Scientist: The target is a DUF4398 domain-containing protein from Nitrospira sp. Its site is a long helical face with an adjoining loop, and the binder is a 94-residue minibinder.

Target sequence: MNGEEVVVQAFEHAVKMARDVTRPAYESLQWAAKAEAYAFALCQYSRDLTGPGGFMFWHEQALSAYRLGRQQLTELRKEYKEVG

Starting binder: MMEFVRRISALFIKLIDIVQKFYKIVEKNPNADFDDLEEQAEEVKDGFEEVKAELKERLKNSKDDKEIKELKALINAAKERIDEAEDFLEEIND

Colleague: Binder helices 1 and 3 lie along that face. All structures and outcomes here are computed, and none is confirmed by experiment. Each step mutates the baseline, meaning the best binder so far.

Scientist: If K66L/E91K were made, would binding suffer?

Colleague: Yes, predicted binding suffers. In helix 3, binder Glu91 forms salt bridges with target Arg70 and Arg77 and a hydrogen bond to Thr74. Lysine keeps only a backbone hydrogen bond and brings positive charge toward the arginines, a likely cost. K66L removes just a glancing contact, though its effect isn't separated.

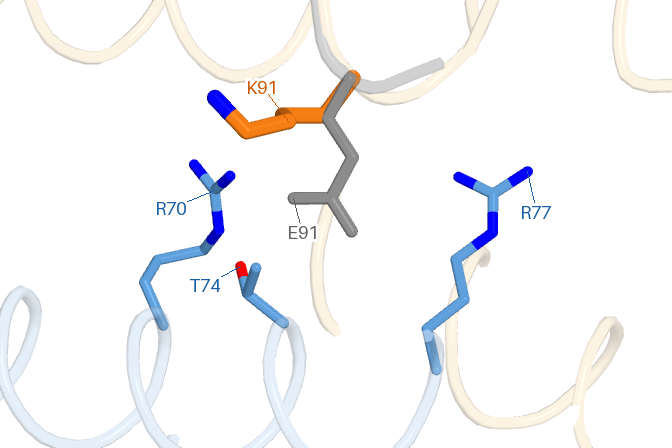
E91K near target Arg70, Thr74 and Arg77, with the old side chain gray, the new one orange and target residues blue. In every panel, a dashed line is a polar contact in that particular model; only those that persist from model to model count as bonds in the text.

Scientist: Verdict on E70A/L74E/F88L/E91N?

Colleague: Strongly detrimental, as modelled. Binder Leu74 rests against target Leu49 and Phe55; glutamate loses Leu49 and puts charge beside an oily patch. Binder Asn91 hydrogen-bonds to target Arg70 but forms no salt bridges, and Leu88 only grazes that arginine. Binder Ala70 still meets target Leu49.

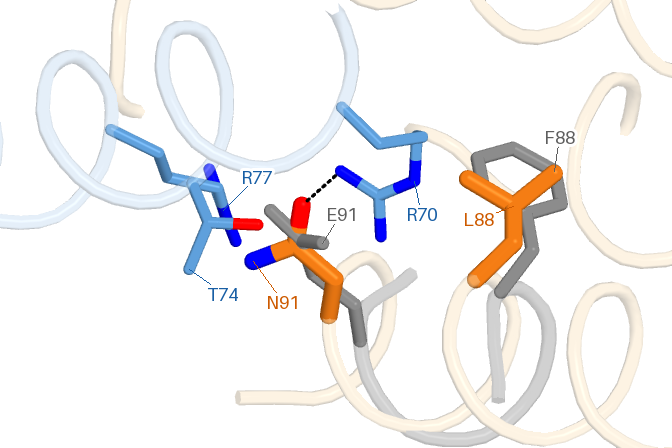
E91N and F88L with target Arg70, Thr74 and Arg77.

Scientist: Up, down, or flat: how does R6K/Q20F/D87S/F88V affect binding?

Colleague: Up, in the prediction, so this becomes the baseline. In helix 1, Q20F trades a hydrogen bond to the backbone of target Tyr26 for packing against that residue, keeping Leu29 and Gln30. A ring plausibly suits this partly aromatic surface. Binder Ser87 adds a hydrogen bond to target Arg70, while Val88 loosens its contact there, and binder Lys6 stays on target Phe40. No single mutation can take the credit.

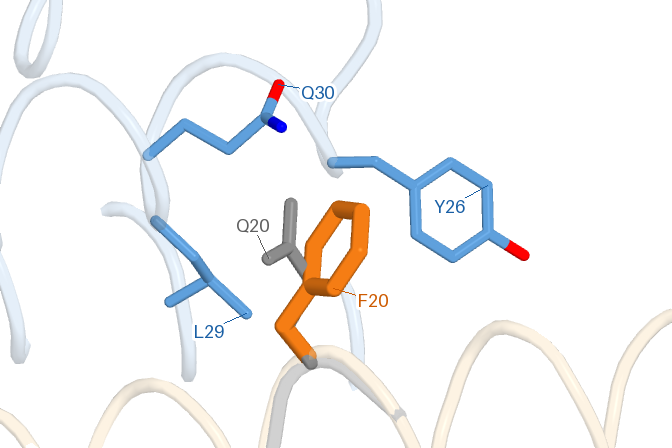
Q20F with target Tyr26, Leu29 and Gln30.

Scientist: Is the binder improved by F12I/I16S/F22Y/E84K?

Colleague: It appears not; predicted binding worsens sharply. No reliable bound arrangement emerges, so only the old contacts offer clues. Binder Phe12 covers target Glu36, Leu63 and Tyr66, and binder Ile16 covers target Leu29, Ala32, Ala33 and Tyr66. Smaller side chains probably leave gaps. E84K also reverses a charge paired with target Arg67 and Arg70, while F22Y alters a ring lying against Arg77.

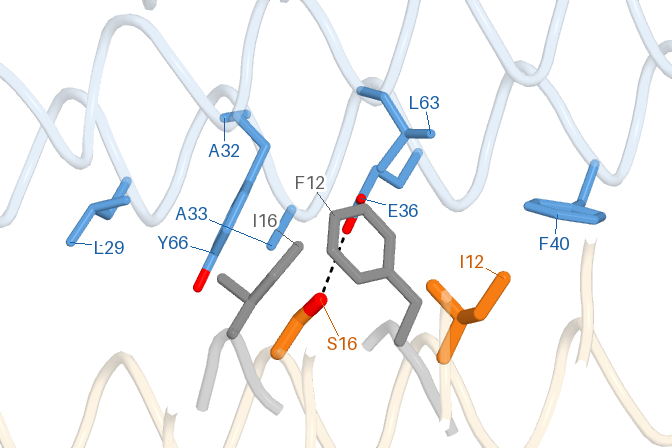
I16S and F12I with target Leu29, Ala32, Ala33, Glu36, Leu63 and Tyr66.

Scientist: If the baseline acquires M2L/F12E/E27V/S87E, which way does binding move?

Colleague: Steeply downward, the prediction says. Binder Glu12 loses target Leu63 and Tyr66 and sits against Glu36, acid beside acid. Binder Leu2 only brushes target Phe40, Cys43 and Gln44, where methionine fits closely. Binder Val27 reaches target Tyr80 and binder Glu87 pairs with target Arg70, apparently without making up the loss.

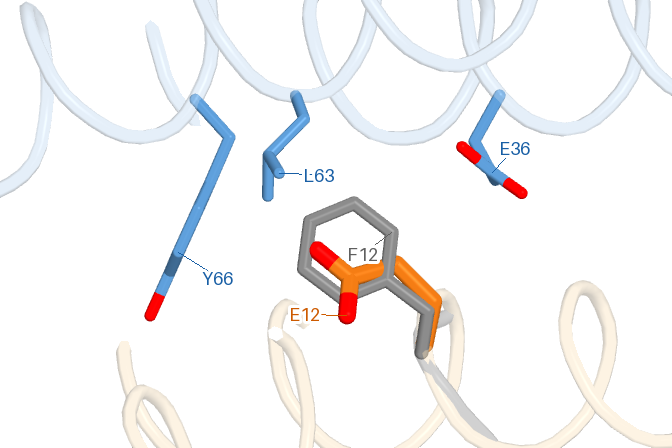
F12E with target Glu36, Leu63 and Tyr66.

Scientist: Would binding suffer with I13A/R81Y?

Colleague: Yes, it is expected to suffer badly. Binder Ile13 lies against target Glu36 and Ala37, which the shorter alanine no longer holds. R81Y exchanges a salt bridge with target Glu60 for a hydrogen bond to His59 and contact with Leu63. The lost helix 1 packing is a plausible cause, but either mutation could contribute.

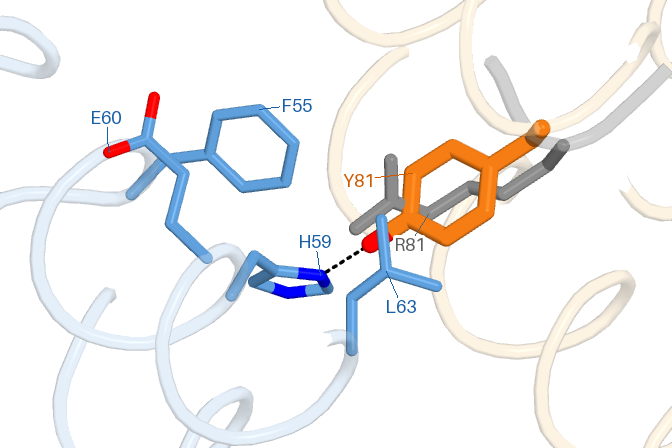
R81Y with target Phe55, His59, Glu60 and Leu63.

Scientist: What is the verdict on F12N/I16A/F22Y/K24Y?

Colleague: Very detrimental to computed binding. Binder Asn12 hydrogen-bonds to target Glu36 but gives up Leu63 and Tyr66, and binder Ala16 keeps only target Tyr66. F22Y adds a hydrogen bond to target Arg77, while K24Y loses target Tyr26. New polar bonds seem a poor substitute for burying hydrophobic surface here.

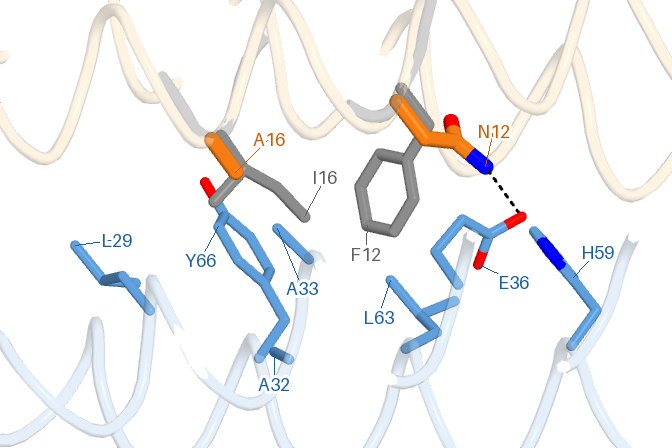
I16A and F12N with target Leu29, Ala32, Ala33, Glu36, Leu63 and Tyr66.

Scientist: Up, down, or flat for D17A/E27Q?

Colleague: About flat, as predicted, so the baseline stays. Binder position 17 has no lasting target contact with either side chain. Binder Gln27 keeps glutamate's hydrogen bond and packing with target Tyr26, suggesting that the charge is dispensable.

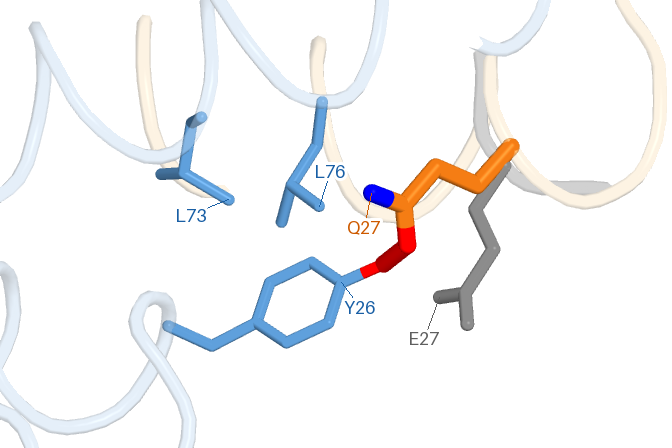
E27Q with target Tyr26, Leu73 and Leu76.

Scientist: Does F22L/K66E/S87L/D94N improve the binder?

Colleague: Apparently not; modelled binding is far weaker. At the binder's tail, Asn94 loses aspartate's salt bridge with target Lys81. F22L gives up packing against target Arg77, S87L drops the hydrogen bonding to target Arg70, and K66E places an acid near target Asp48. These costs may add up.

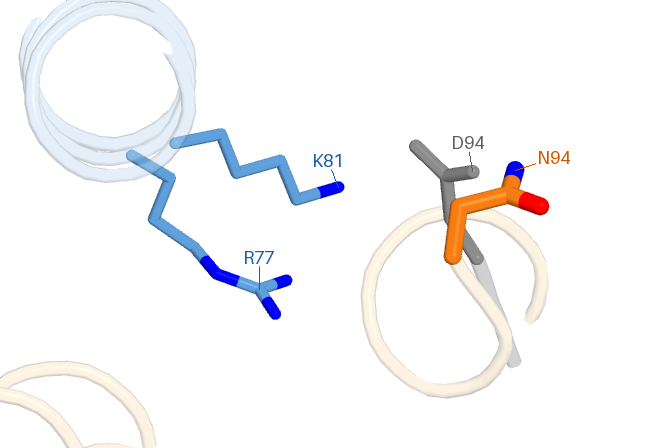
D94N with target Arg77 and Lys81.

Scientist: Suppose the baseline gains E27M/E70D/V88K/D94Q. Where does binding go?

Colleague: Far downward, by the prediction. Binder Gln94 also loses the salt bridge with target Lys81, and binder Lys88 brings positive charge near target Arg70. Binder Asp70 remains close to target Asp48, so any repulsion persists. Binder Met27 spreads over target Tyr26, Leu76 and Tyr80, but that does not rescue the combination.

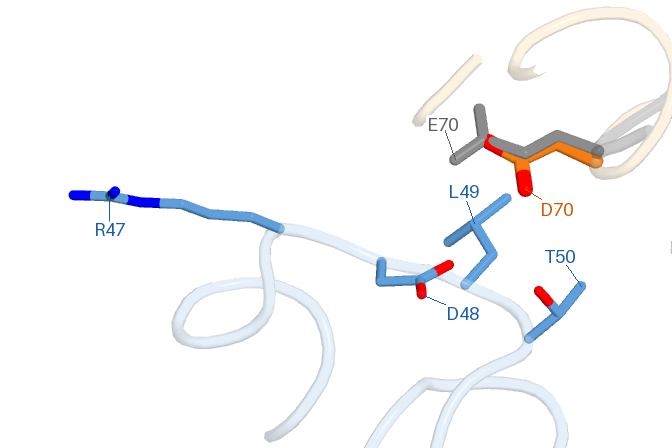
E70D with target Arg47, Asp48, Leu49 and Thr50.

Scientist: If I8A/E84I/S87E/E91Y were made, would binding suffer?

Colleague: Yes, the predicted loss is large, and the binder's placement is too uncertain to describe new contacts. In the baseline, binder Glu84 and Glu91 between them pair with target Arg67, Arg70 and Arg77. Removing both acids probably costs more than S87E can restore. I8A also shortens a side chain that meets target Phe55.

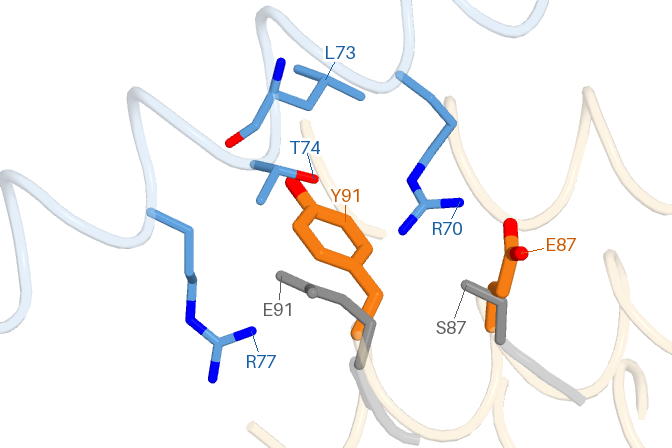
E91Y and S87E with target Arg70, Leu73, Thr74 and Arg77.

Scientist: Your verdict on E70K/E84Y?

Colleague: Highly detrimental in the prediction, again without a trustworthy complex. Binder Glu84 hydrogen-bonds to target Tyr66 and forms salt bridges with Arg67 and Arg70, which neutral tyrosine cannot reproduce. E70K might seem attractive beside target Asp48, but this pair cannot reveal its separate effect.

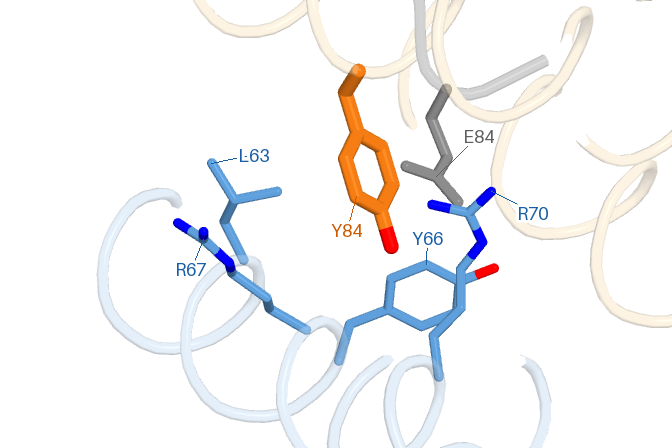
E84Y with target Leu63, Tyr66, Arg67 and Arg70.

Scientist: Does Y23E/A73G/L74D/D94E send binding up, down, or leave it flat?

Colleague: Down a long way, as computed. Binder Glu23 and Asp74 gain salt bridges with target Arg77 and Arg47, respectively, but lose target Thr74 and Leu49. Binder Gly73 hardly reaches target Met56, and glycine tends to destabilize helices. Binder Glu94 loses target Lys81 despite keeping its charge, so side-chain length may matter there.

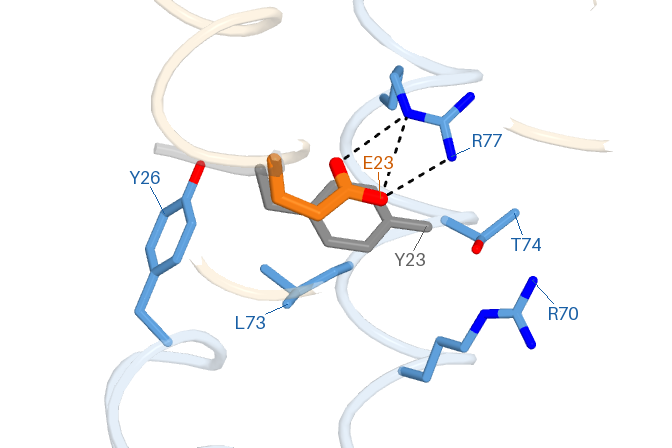
Y23E with target Tyr26, Arg70, Leu73, Thr74 and Arg77.

Scientist: Is the binder improved by E27Q/R81L?

Colleague: It appears so; predicted binding rises, and both mutations enter the baseline. Binder Leu81 gives up the salt bridge with target Glu60 and only skims His59 and Leu63, while binder Gln27 loosens from target Tyr26. Elsewhere, binder Phe12 gains target His59, and binder Glu80 is no longer close to target Glu60. Since D17A/E27Q is neutral, R81L is the likelier contributor, perhaps through its neighbours, but it isn't isolated and its own contacts don't explain the gain.

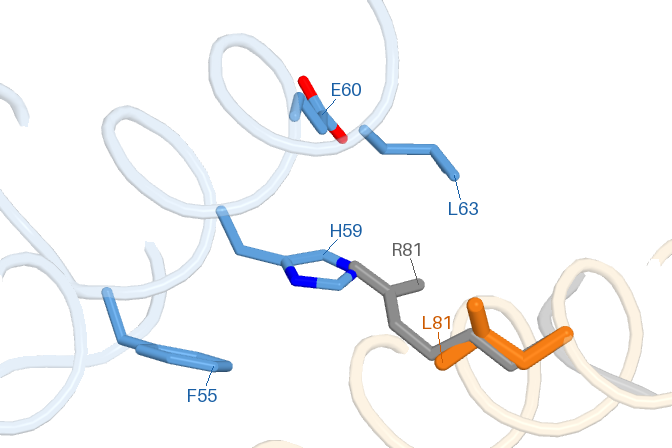
R81L with target Phe55, His59, Glu60 and Leu63.

Scientist: With F22D/Y23F/Q27Y/E84M added to that baseline, which direction would binding move?

Colleague: Downward is the expectation. Binder Phe23 lacks the hydroxyl and loses the hydrogen bond to target Thr74. Binder Met84 lies against target Leu63 and Tyr66 but forfeits the arginine salt bridges. Those losses seem to outweigh binder Asp22 pairing with target Arg77 and binder Tyr27 reaching target Leu76.

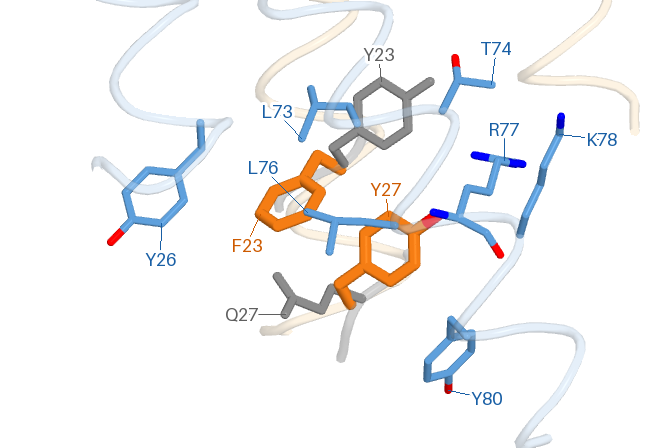
Y23F and Q27Y with target Tyr26, Leu73, Thr74, Leu76 and Arg77.

Scientist: Would Q27E/E70P/L74Y/A77I make binding suffer?

Colleague: Yes, modelled binding falls, though the new contacts don't show why. Binder Tyr74 keeps target Leu49 and Phe55 and adds a hydrogen bond to the Leu49 backbone. Binder Ile77 adds target His59, and Q27E changes little. Binder Pro70 meets target Thr50, but proline may distort helix 3, and binder Met2 and Val5 both lose some packing.

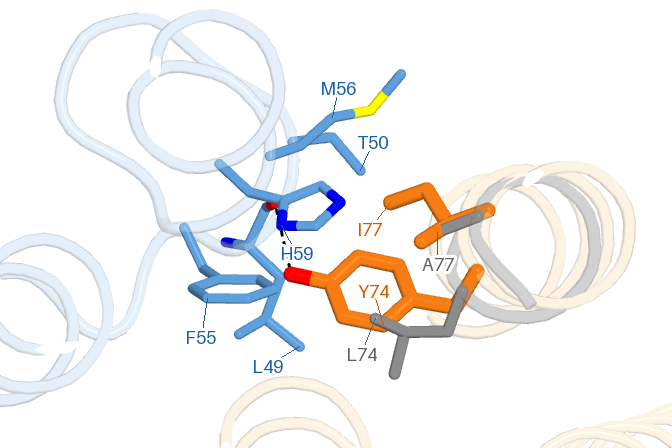
L74Y and A77I with target Leu49, Thr50, Phe55, Met56 and His59.

Scientist: Which design is best overall?

Colleague: The one combining R6K/Q20F/D87S/F88V with E27Q/R81L. It is predicted to bind far better than the start, with a confidently modelled interface.

Final binder: MMEFVKRISALFIKLIDIVFKFYKIVQKNPNADFDDLEEQAEEVKDGFEEVKAELKERLKNSKDDKEIKELKALINAAKELIDEAESVLEEIND

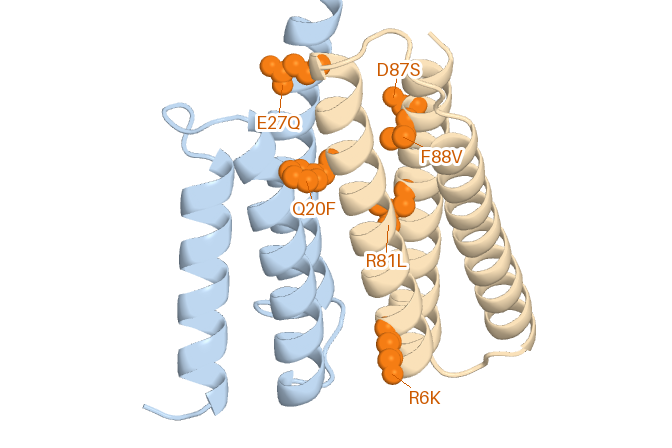
The whole final complex, with the target pale blue, the binder pale orange and side chains that differ from the start as orange spheres.

Scientist: So what does this target want from a binder?

Colleague: The predictions favor a hydrophobic stripe on binder helix 1: Phe12 against target Leu63 and Tyr66, Ile13 against target Glu36 and Ala37, and Ile16 against target Leu29, Ala32 and Ala33. The best design extends it with aromatic rings at 20, 22 and 23, with binder Tyr23 hydrogen-bonding to target Thr74.

On helix 3 and the tail, they favor binder Leu74 against target Leu49 and Phe55, followed by acids facing the target's basic residues: binder Glu84 for target Arg67 and Arg70, binder Glu91 for target Arg77, and binder Asp94 for target Lys81. Binder position 81 needs no salt bridge.

Because the mutations come in groups, these preferences are inferences. They argue against shrinking binder positions 12, 13 and 16, making 12 or 16 polar, putting an acid at 74, removing the acids at 84, 91 and 94, or placing proline or glycine in helix 3.